# Fitting a minibinder to an acyl-CoA thioesterase

The starting design is an 83-residue minibinder that rests a strand, a helix and two loops against its target, the acyl-CoA thioesterase of Candidatus Azambacteria.

Target sequence: MMRGKLVSESALDNQRQAVRPEDLNDQGTVFGGHVMSLTDVTAAMAARRHAGRPCVTASIDSLHFISPIYLKEDIVLYATVNRAWKTSLEVGVKIFAENPYNGERRHVASAYLTFVALDENNRPTAVPPLIPDTYAEHRRYEEADQRRAVRLKLRKQK

Starting binder: MIIYTVTISPDNVLIIEFDENGNATVYNTKKEIPGTGMSEKQRKELEDEVKYLKEELEKTTDPQYRRSLLEKIRLKQLKLILP

Folding the sequences together gives this model.
């Protein structure tokens, strides 16, 4: 019934933010909480582009910090919807630190986030199916189901 | 309730639970949680902002406004918690 959307219709590429002095801890690296906040906000933008509705973060299934980020680097984020279910969807985020003067970048963090779309009464509402196209999109689509199965299993143990 | 699972290092995982009242509870697999390196001034300012937002949360019953406040509280608390 609801029209499916391609991964590319909601994907966010090259979302940039410069590092400010107030973003740094006393060791001269960006606060982990700042990176997480950017991650959550960026993922939510991809989620609502797919859903066509406001979305709320339901969980962050995993976040891996790989390396620190320093002053004079840009934080670059990529957000992609991996899979949609009835009222929820998973967004994957990759975070890079880039030297803006020469374009060299390194992967500094990754995360998977689950969102729920809301109707005008603040209740979960249906989202469009995701249509993966490329091999990588199909792989991410299948892998997202594995993460969801783990999430549901842990919730039942409560 | 919103649950974050954050791997700080291979053997140190944080689980952060955010409830409907804007409160965060932190658990980890080690008893050592690295400090954020935040100055006392920065910490105080963020804590005051969170306190203000929690007071606003107590004043409203509008679901959409409450959701917005809870989101702001959550994001600010992440800055207070994560190294």
């Amino acid at each position: 019934m609801m029209r499916g959307k391609l991964v590319s219709e909601s994907a966010l590429d090259n979302q940039r933010q410069a590092v400010r002095p107030e973003d740094l801890n006393d060791q001269g690296t960006v606060f982990g909480g700042h990176v997480m906040s950017l991650t959550d906000v960026t993922a939510a933008m991809a989620a609502r582009r797919h859903a066509g509705r406001p979305c709320v973060t339901a969980s962050i299934d995993s976040l891996h910090f790989i390396s620190p980020i320093y002053l004079k680097e840009d934080i670059v984020l990529y957000a992609t919807v991996n899979r949609a279910w009835k009222t929820s969807l998973e967004v994957g985020v990759k975070i890079f630190a880039e030297n803006p003067y020469n374009g060299e970048r390194r992967h500094v963090a990754s995360a998977y986030l689950t969102f729920v779309a809301l109707d005008e009464n603040n209740r979960p509402t249906a989202v469009p199916p995701l249509i993966p196209d490329t091999y990588a999109e199909h792989r991410r689509y299948e892998e997202a189901d594995q993460r969801r199965a783990v999430r549901l299993k842990l919730r039942k143990q409560k | 309730m919103i649950i974050y699972t954050v791997t700080i290092s291979p053997d140190n995982v944080l689980i952060i639970e955010f409830d409907e009242n804007g409160n965060a509870t932190v658990y980890n697999t080690k008893k050592e949680i690295p400090g954020t390196g935040m100055s006392e001034k920065q910490r105080k300012e963020l804590e005051d902002e969170v306190k203000y937002l929690k007071e606003e949360l107590e004043k409203t019953t509008d679901p959409q406004y409450r959701r917005s406040l809870l989101e702001k509280i959550r994001l600010k608390q992440l800055k207070l918690i994560l190294p």

The binder's first strand pairs with a target strand, forming backbone hydrogen bonds to Ile60 and Leu63. Its second helix lies against the target helix running from Gly32 to Val41, where binder Arg74 forms a salt bridge with target Asp40. Binder Gly37 and Met38 meet the target loop carrying Asp26 and Phe31, and the binder's tail ends beside target Gly32.

All structures and binding effects here are a model's educated guesses, not measurements. Each mutant is made from, and compared with, the working design, meaning the best one so far. Mutations always refer to the binder.

## 1. I3H + L82K

What's the verdict on I3H + L82K?

Result: Unfavourable, with weaker binding predicted.

In the working design, Ile3 pairs its backbone with target Ile60, while Leu82 covers target Gly32, Gly33 and Met36. The mutant cannot be placed reliably. A charged lysine may suit that nonpolar patch poorly, though the histidine could also contribute.

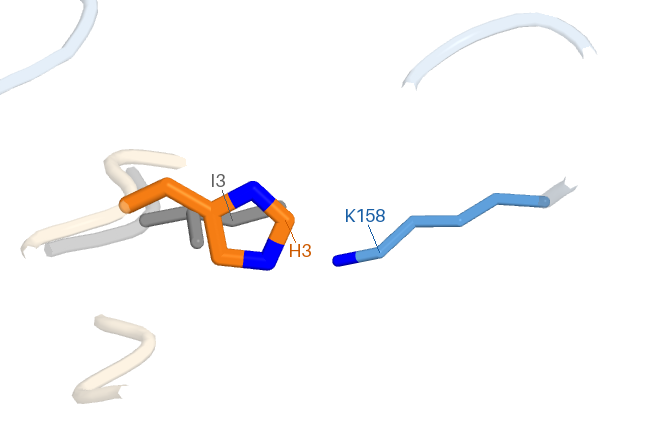
I3H is shown with target Lys158, with the old side chain in gray, the new one in orange and the target in blue. Here and below, any dashes link polar atoms that lie close in one sampled model; a bond that most other predictions lack is treated as absent in the text.

## 2. M1Y + P83M

Would M1Y + P83M outcompete the working design for the target?

Result: No, it is predicted to lose.

Binder Met1 only grazes target Ala58, whereas Pro83 makes a backbone hydrogen bond to target Gly32. With both ends changed, the binder's position becomes uncertain. Proline's rigid ring may help hold the tail where that bond can form.

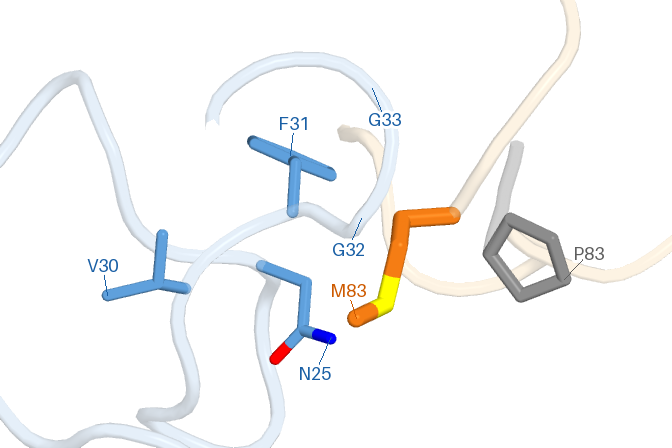
P83M is shown with target Asn25, Val30, Phe31, Gly32 and Gly33.

## 3. Q42K + L78E

Is Q42K + L78E better, worse or a tie?

Result: Far worse, by prediction.

Binder Gln42 originally hydrogen-bonds to the backbone of target Glu22, and Leu78 rests on target Met36. No dependable arrangement emerges for the mutant. Burying glutamate's charge against methionine is a likely cost, although its effect cannot be separated from that of Q42K.

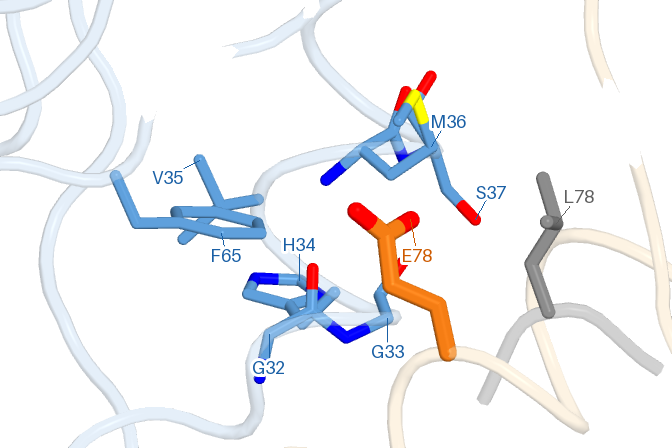
L78E is overlaid on the working design's pose, near target Gly32 through Ser37 and Phe65.

## 4. T7F + R67L

What's the verdict on T7F + R67L?

Result: Neutral. Predicted binding is about the same.

Binder Phe7 keeps threonine's contacts with target Leu63 and His64, and adds packing against Ser62 and a backbone bond to Phe65. Binder Ile2 also picks up target Ala58. Leu67, however, gives up arginine's contacts with target Val56 and Leu118, and touches Asn122 without hydrogen-bonding to it. Gains and losses may cancel, and neither mutation is kept.

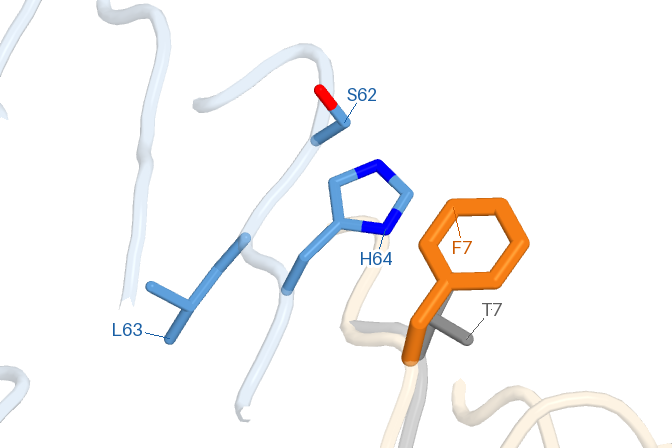
T7F is shown with target Ser62, Leu63 and His64.

## 5. R67T + L78N

Would R67T + L78N beat the working design?

Result: No, it is expected to lose by a wide margin.

The mutant has no trustworthy placement. Threonine is probably too short to reproduce Arg67's reach across target Val56, Leu118 and Asn122, while asparagine puts a polar amide where Leu78 meets target Met36. This second large setback involving Leu78 suggests that the position needs a hydrophobic side chain.

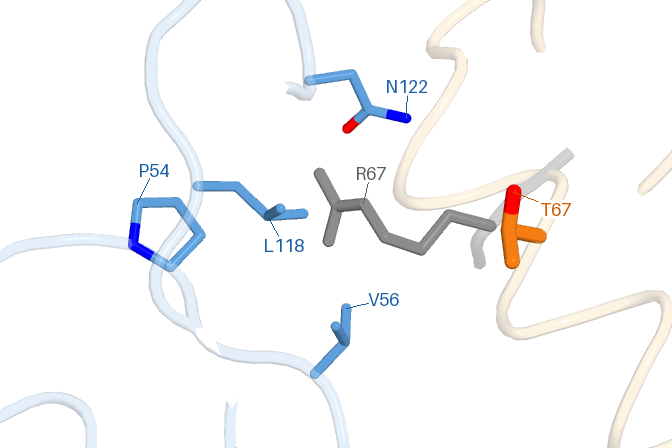
R67T is overlaid on the working design's pose, with target Pro54, Val56, Leu118 and Asn122.

## 6. Y4R + R74T

Better, worse or a tie: where does Y4R + R74T land?

Result: Much worse in predicted binding.

Both original residues engage target Asp40, Tyr4 through a hydrogen bond and Arg74 through a salt bridge. Tyr4 also leans on target Met36 and Ile60. The mutant finds no clear fit, so a new arginine on the strand apparently cannot make up for what is removed.

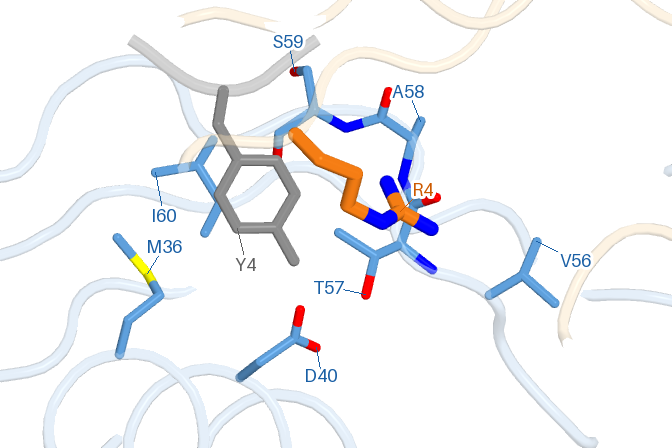
Y4R is overlaid on the working design's pose, with target Met36, Asp40 and Val56 through Ile60.

## 7. R67F + K79L

How does R67F + K79L fare?

Result: Unfavourably, with weaker modelled binding.

Binder Phe67 still touches target Val56, Leu118 and Asn122, but lacks arginine's hydrogen bond. Leu79 keeps target Gly33 and trades His34 for Met36.

The binder also shifts. It gains contacts with target Leu24, Asn25 and Lys158, but Ile3 loses its backbone bond to target Ile60, and Tyr4 lets go of target Met36 and Asp40. Disturbing the strand may cost more than the new contacts return.

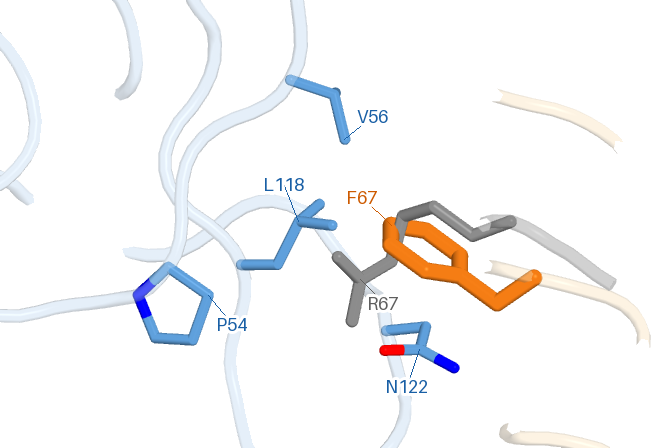
R67F is shown with target Pro54, Val56, Leu118 and Asn122.

## 8. G37H + M38F

Would G37H + M38F outcompete the working design?

Result: No, the prediction has it losing.

Binder His37 retains the backbone bond to target Asp26 and adds contact with Gln27. Phe38 sits against target Phe31, as methionine does, and new backbone bonds form with target Ser62 and Gly33. These contacts do not explain the loss. Perhaps the loop needs a shape that glycine adopts more easily.

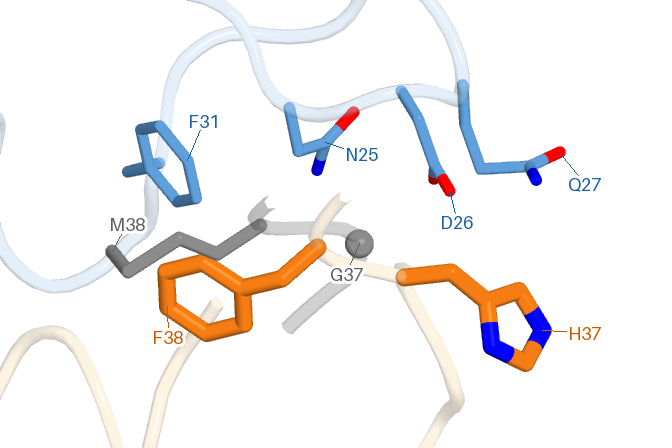
G37H + M38F is shown with target Asn25, Asp26, Gln27 and Phe31.

## 9. I3L + M38Q

Is I3L + M38Q better, worse or a tie?

Result: Worse, as modelled.

Binder Leu3 preserves the backbone bond to target Ile60, and Gln38 still meets target Phe31. Elsewhere, the backbone of Leu75 loses its hydrogen bond to target Ser37. Polar glutamine may be a poorer partner for an aromatic ring, and leucine generally favours strands less than isoleucine does.

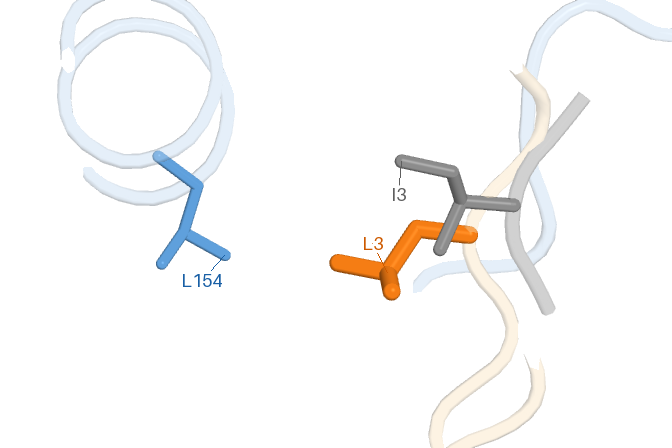
I3L is shown with target Leu154.

## 10. T5I + P83H

What's the verdict on T5I + P83H?

Result: Strongly unfavourable, with much weaker binding expected.

Both original residues bond through their backbones, Thr5 to target Ile60 and Leu63, and Pro83 to target Gly32. The mutant's placement is too uncertain to read contacts from. As in mutant 2, losing proline may loosen the tail.

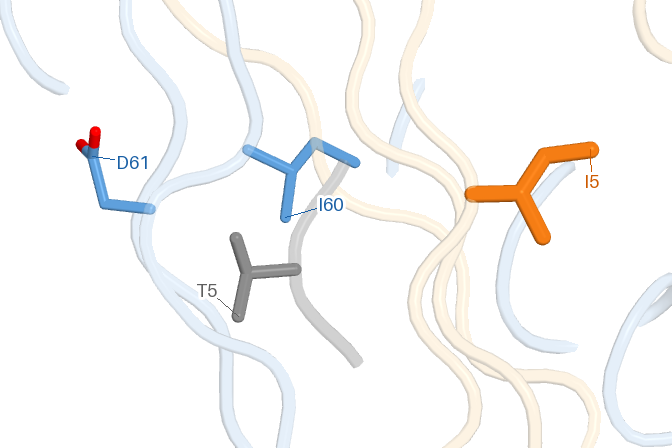
T5I is overlaid on the working design's pose, with target Ile60 and Asp61.

## 11. I8K + R74Y

Would I8K + R74Y win the target from the working design?

Result: No, it is predicted to fall far behind.

Binder Ile8 only brushes target Phe65, and lysine brings a charge to that nonpolar spot. Tyrosine cannot replace Arg74's salt bridge to target Asp40. No reliable complex emerges, which echoes mutant 6 and suggests that the charge pair matters.

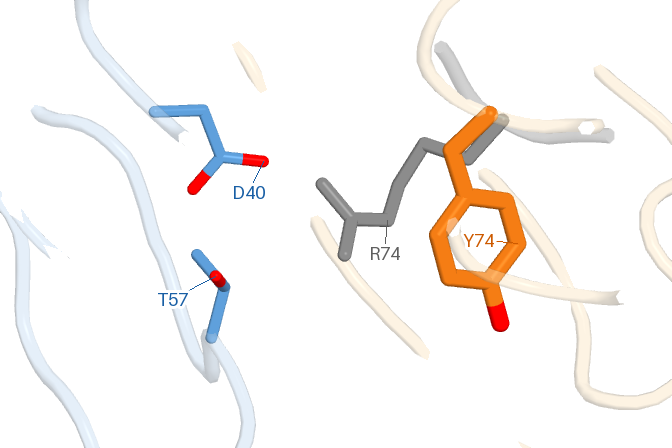
R74Y is shown with target Asp40 and Thr57.

## 12. T5I + P63H

Better, worse or a tie for T5I + P63H?

Result: A predicted tie.

Binder Ile5 keeps the backbone bond to target Ile60 but not the one to Leu63. His63 touches target Asn122, as proline does. Neither mutation is kept, but the tolerance of T5I here points to P83H as the likelier problem in mutant 10.

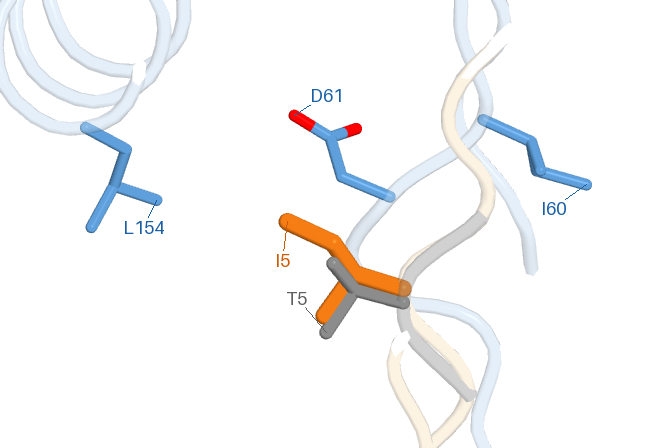
T5I is shown with target Ile60, Asp61 and Leu154.

## 13. Y4H + I8L

What's the verdict on Y4H + I8L?

Result: Favourable, with improved binding predicted.

Binder Leu8 settles against target Phe65, which isoleucine hardly reaches. The smaller His4 keeps target Ile60 but drops tyrosine's contacts with Met36 and Asp40. Binder Arg74 gains packing and a hydrogen bond with target Thr57, while Leu75 loses its bond to target Ser37 and Lys79 leaves target His34.

The gain could come from better packing at position 8 or extra room around position 4. Both mutations enter the working design.

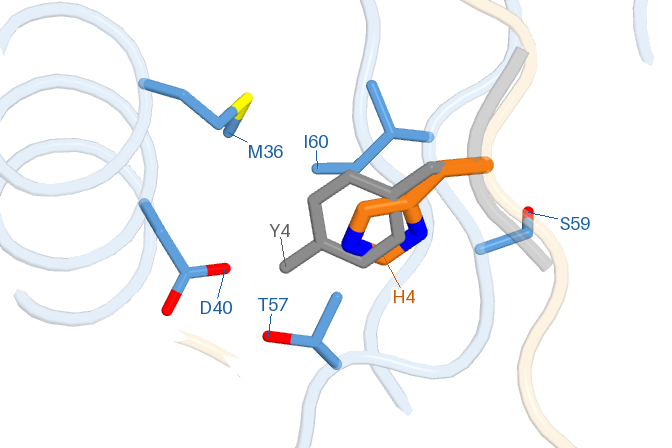
Y4H is shown with target Met36, Asp40, Thr57, Ser59 and Ile60.

## 14. I2T + E17D

Would I2T + E17D outcompete the updated working design?

Result: Probably not, as the two are modelled as evenly matched.

Binder Ile2 skims target Thr57, Ala58 and Ser59, whereas Thr2 makes firmer contact with Ala58. Binder Thr5 also picks up target Asp61. Shortening Glu17 to aspartate removes a salt bridge with target Lys158, possibly offsetting those gains. The working design stays as it is.

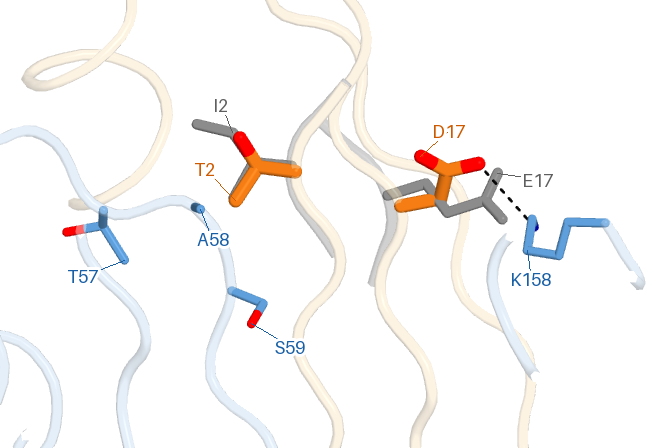
I2T + E17D is shown with target Thr57, Ala58, Ser59 and Lys158.

## 15. M38L + P83T

Is M38L + P83T better, worse or a tie?

Result: Far worse in computed binding.

The mutations alter Met38, which lies against target Phe31, and Pro83, which bonds to neighbouring Gly32. The mutant cannot be positioned with any certainty, as with the other Pro83 replacements. That fits a need for a rigid tail, though branched leucine may also suit Phe31 less well than flexible methionine.

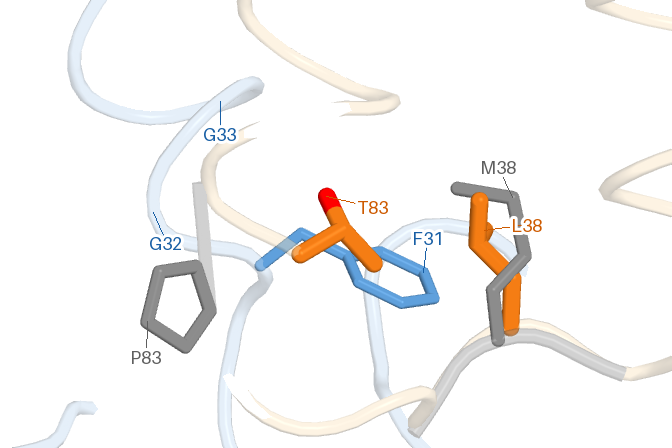
M38L + P83T is overlaid on the working design's pose, with target Phe31, Gly32 and Gly33.

## 16. L75H + K79Y

What's the verdict on L75H + K79Y?

Result: Strongly favourable, with much better binding predicted.

In the working design, Leu75 puts a nonpolar side chain against charged target Asp40. His75 hydrogen-bonds to that aspartate and also touches target Ser37. Where Lys79 meets only target Gly33, Tyr79 spreads across Phe31, Gly33 and His34 and hydrogen-bonds to His34. The backbone of binder Thr36 gains a bond to target Asn25.

Both new rings combine packing with hydrogen bonding, which plausibly suits this partly polar surface, though neither is tested alone. Both are kept.

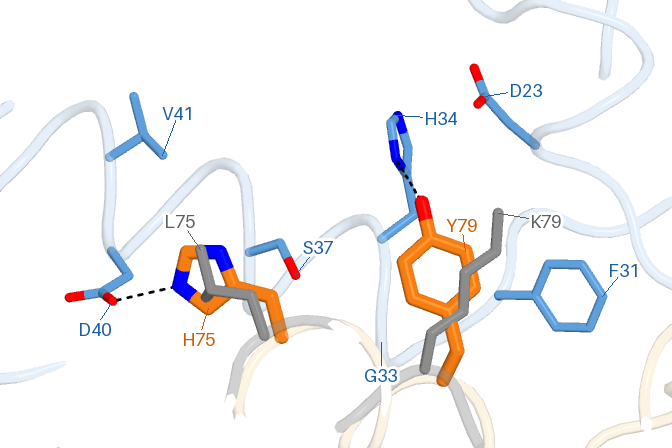
L75H + K79Y is shown with target residues including Phe31, Gly33, His34, Ser37 and Asp40.

## The final design

The best design is mutant 16, which carries Y4H + I8L + L75H + K79Y. It is predicted to bind far better than the start, and its interface is modelled with confidence.

Final binder: MIIHTVTLSPDNVLIIEFDENGNATVYNTKKEIPGTGMSEKQRKELEDEVKYLKEELEKTTDPQYRRSLLEKIRHKQLYLILP

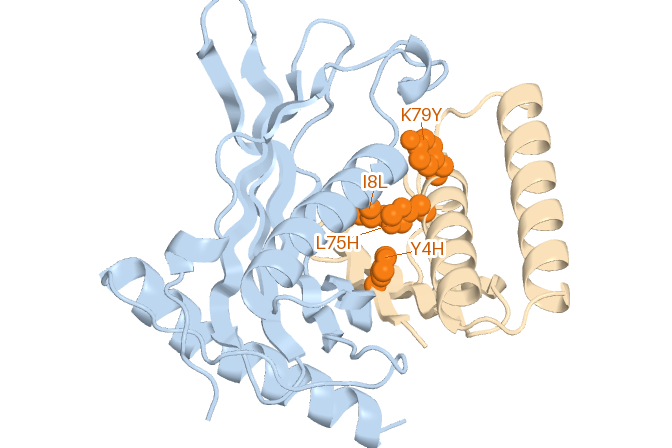
The final complex has the target in pale blue and the binder in pale orange, with side chains changed from the start as orange spheres.

## What this target wants

The predictions favour a binder strand that pairs with target Ile60 through Leu63, using the backbones of binder positions 3, 5 and 7. Positions 2, 5 and 7 accept the replacements tried in at least one pairing, while both mutants that replace Ile3 lose. His4 with Leu8 is the preferred combination.

Along the binder's helix, the predictions favour positively charged Arg74 and hydrogen-bonding His75 at target Asp40, hydrophobic Leu78 on target Met36, and the polar aromatic Tyr79 across target Phe31 and His34. Arg67 supplies reach and a hydrogen bond to target Asn122. In the binder's loops, they favour keeping flexible Gly37 and Met38, nonpolar Leu82 and rigid Pro83.

Because the mutations come in pairs, single-residue lessons remain inferences. Still, the predictions argue against polar or charged residues facing target Met36, against removing the salt bridge to target Asp40, and against replacing the binder's terminal proline. Extra contacts alone do not ensure a gain: the largest predicted improvement comes with side chains that both pack against the target and satisfy its polar groups.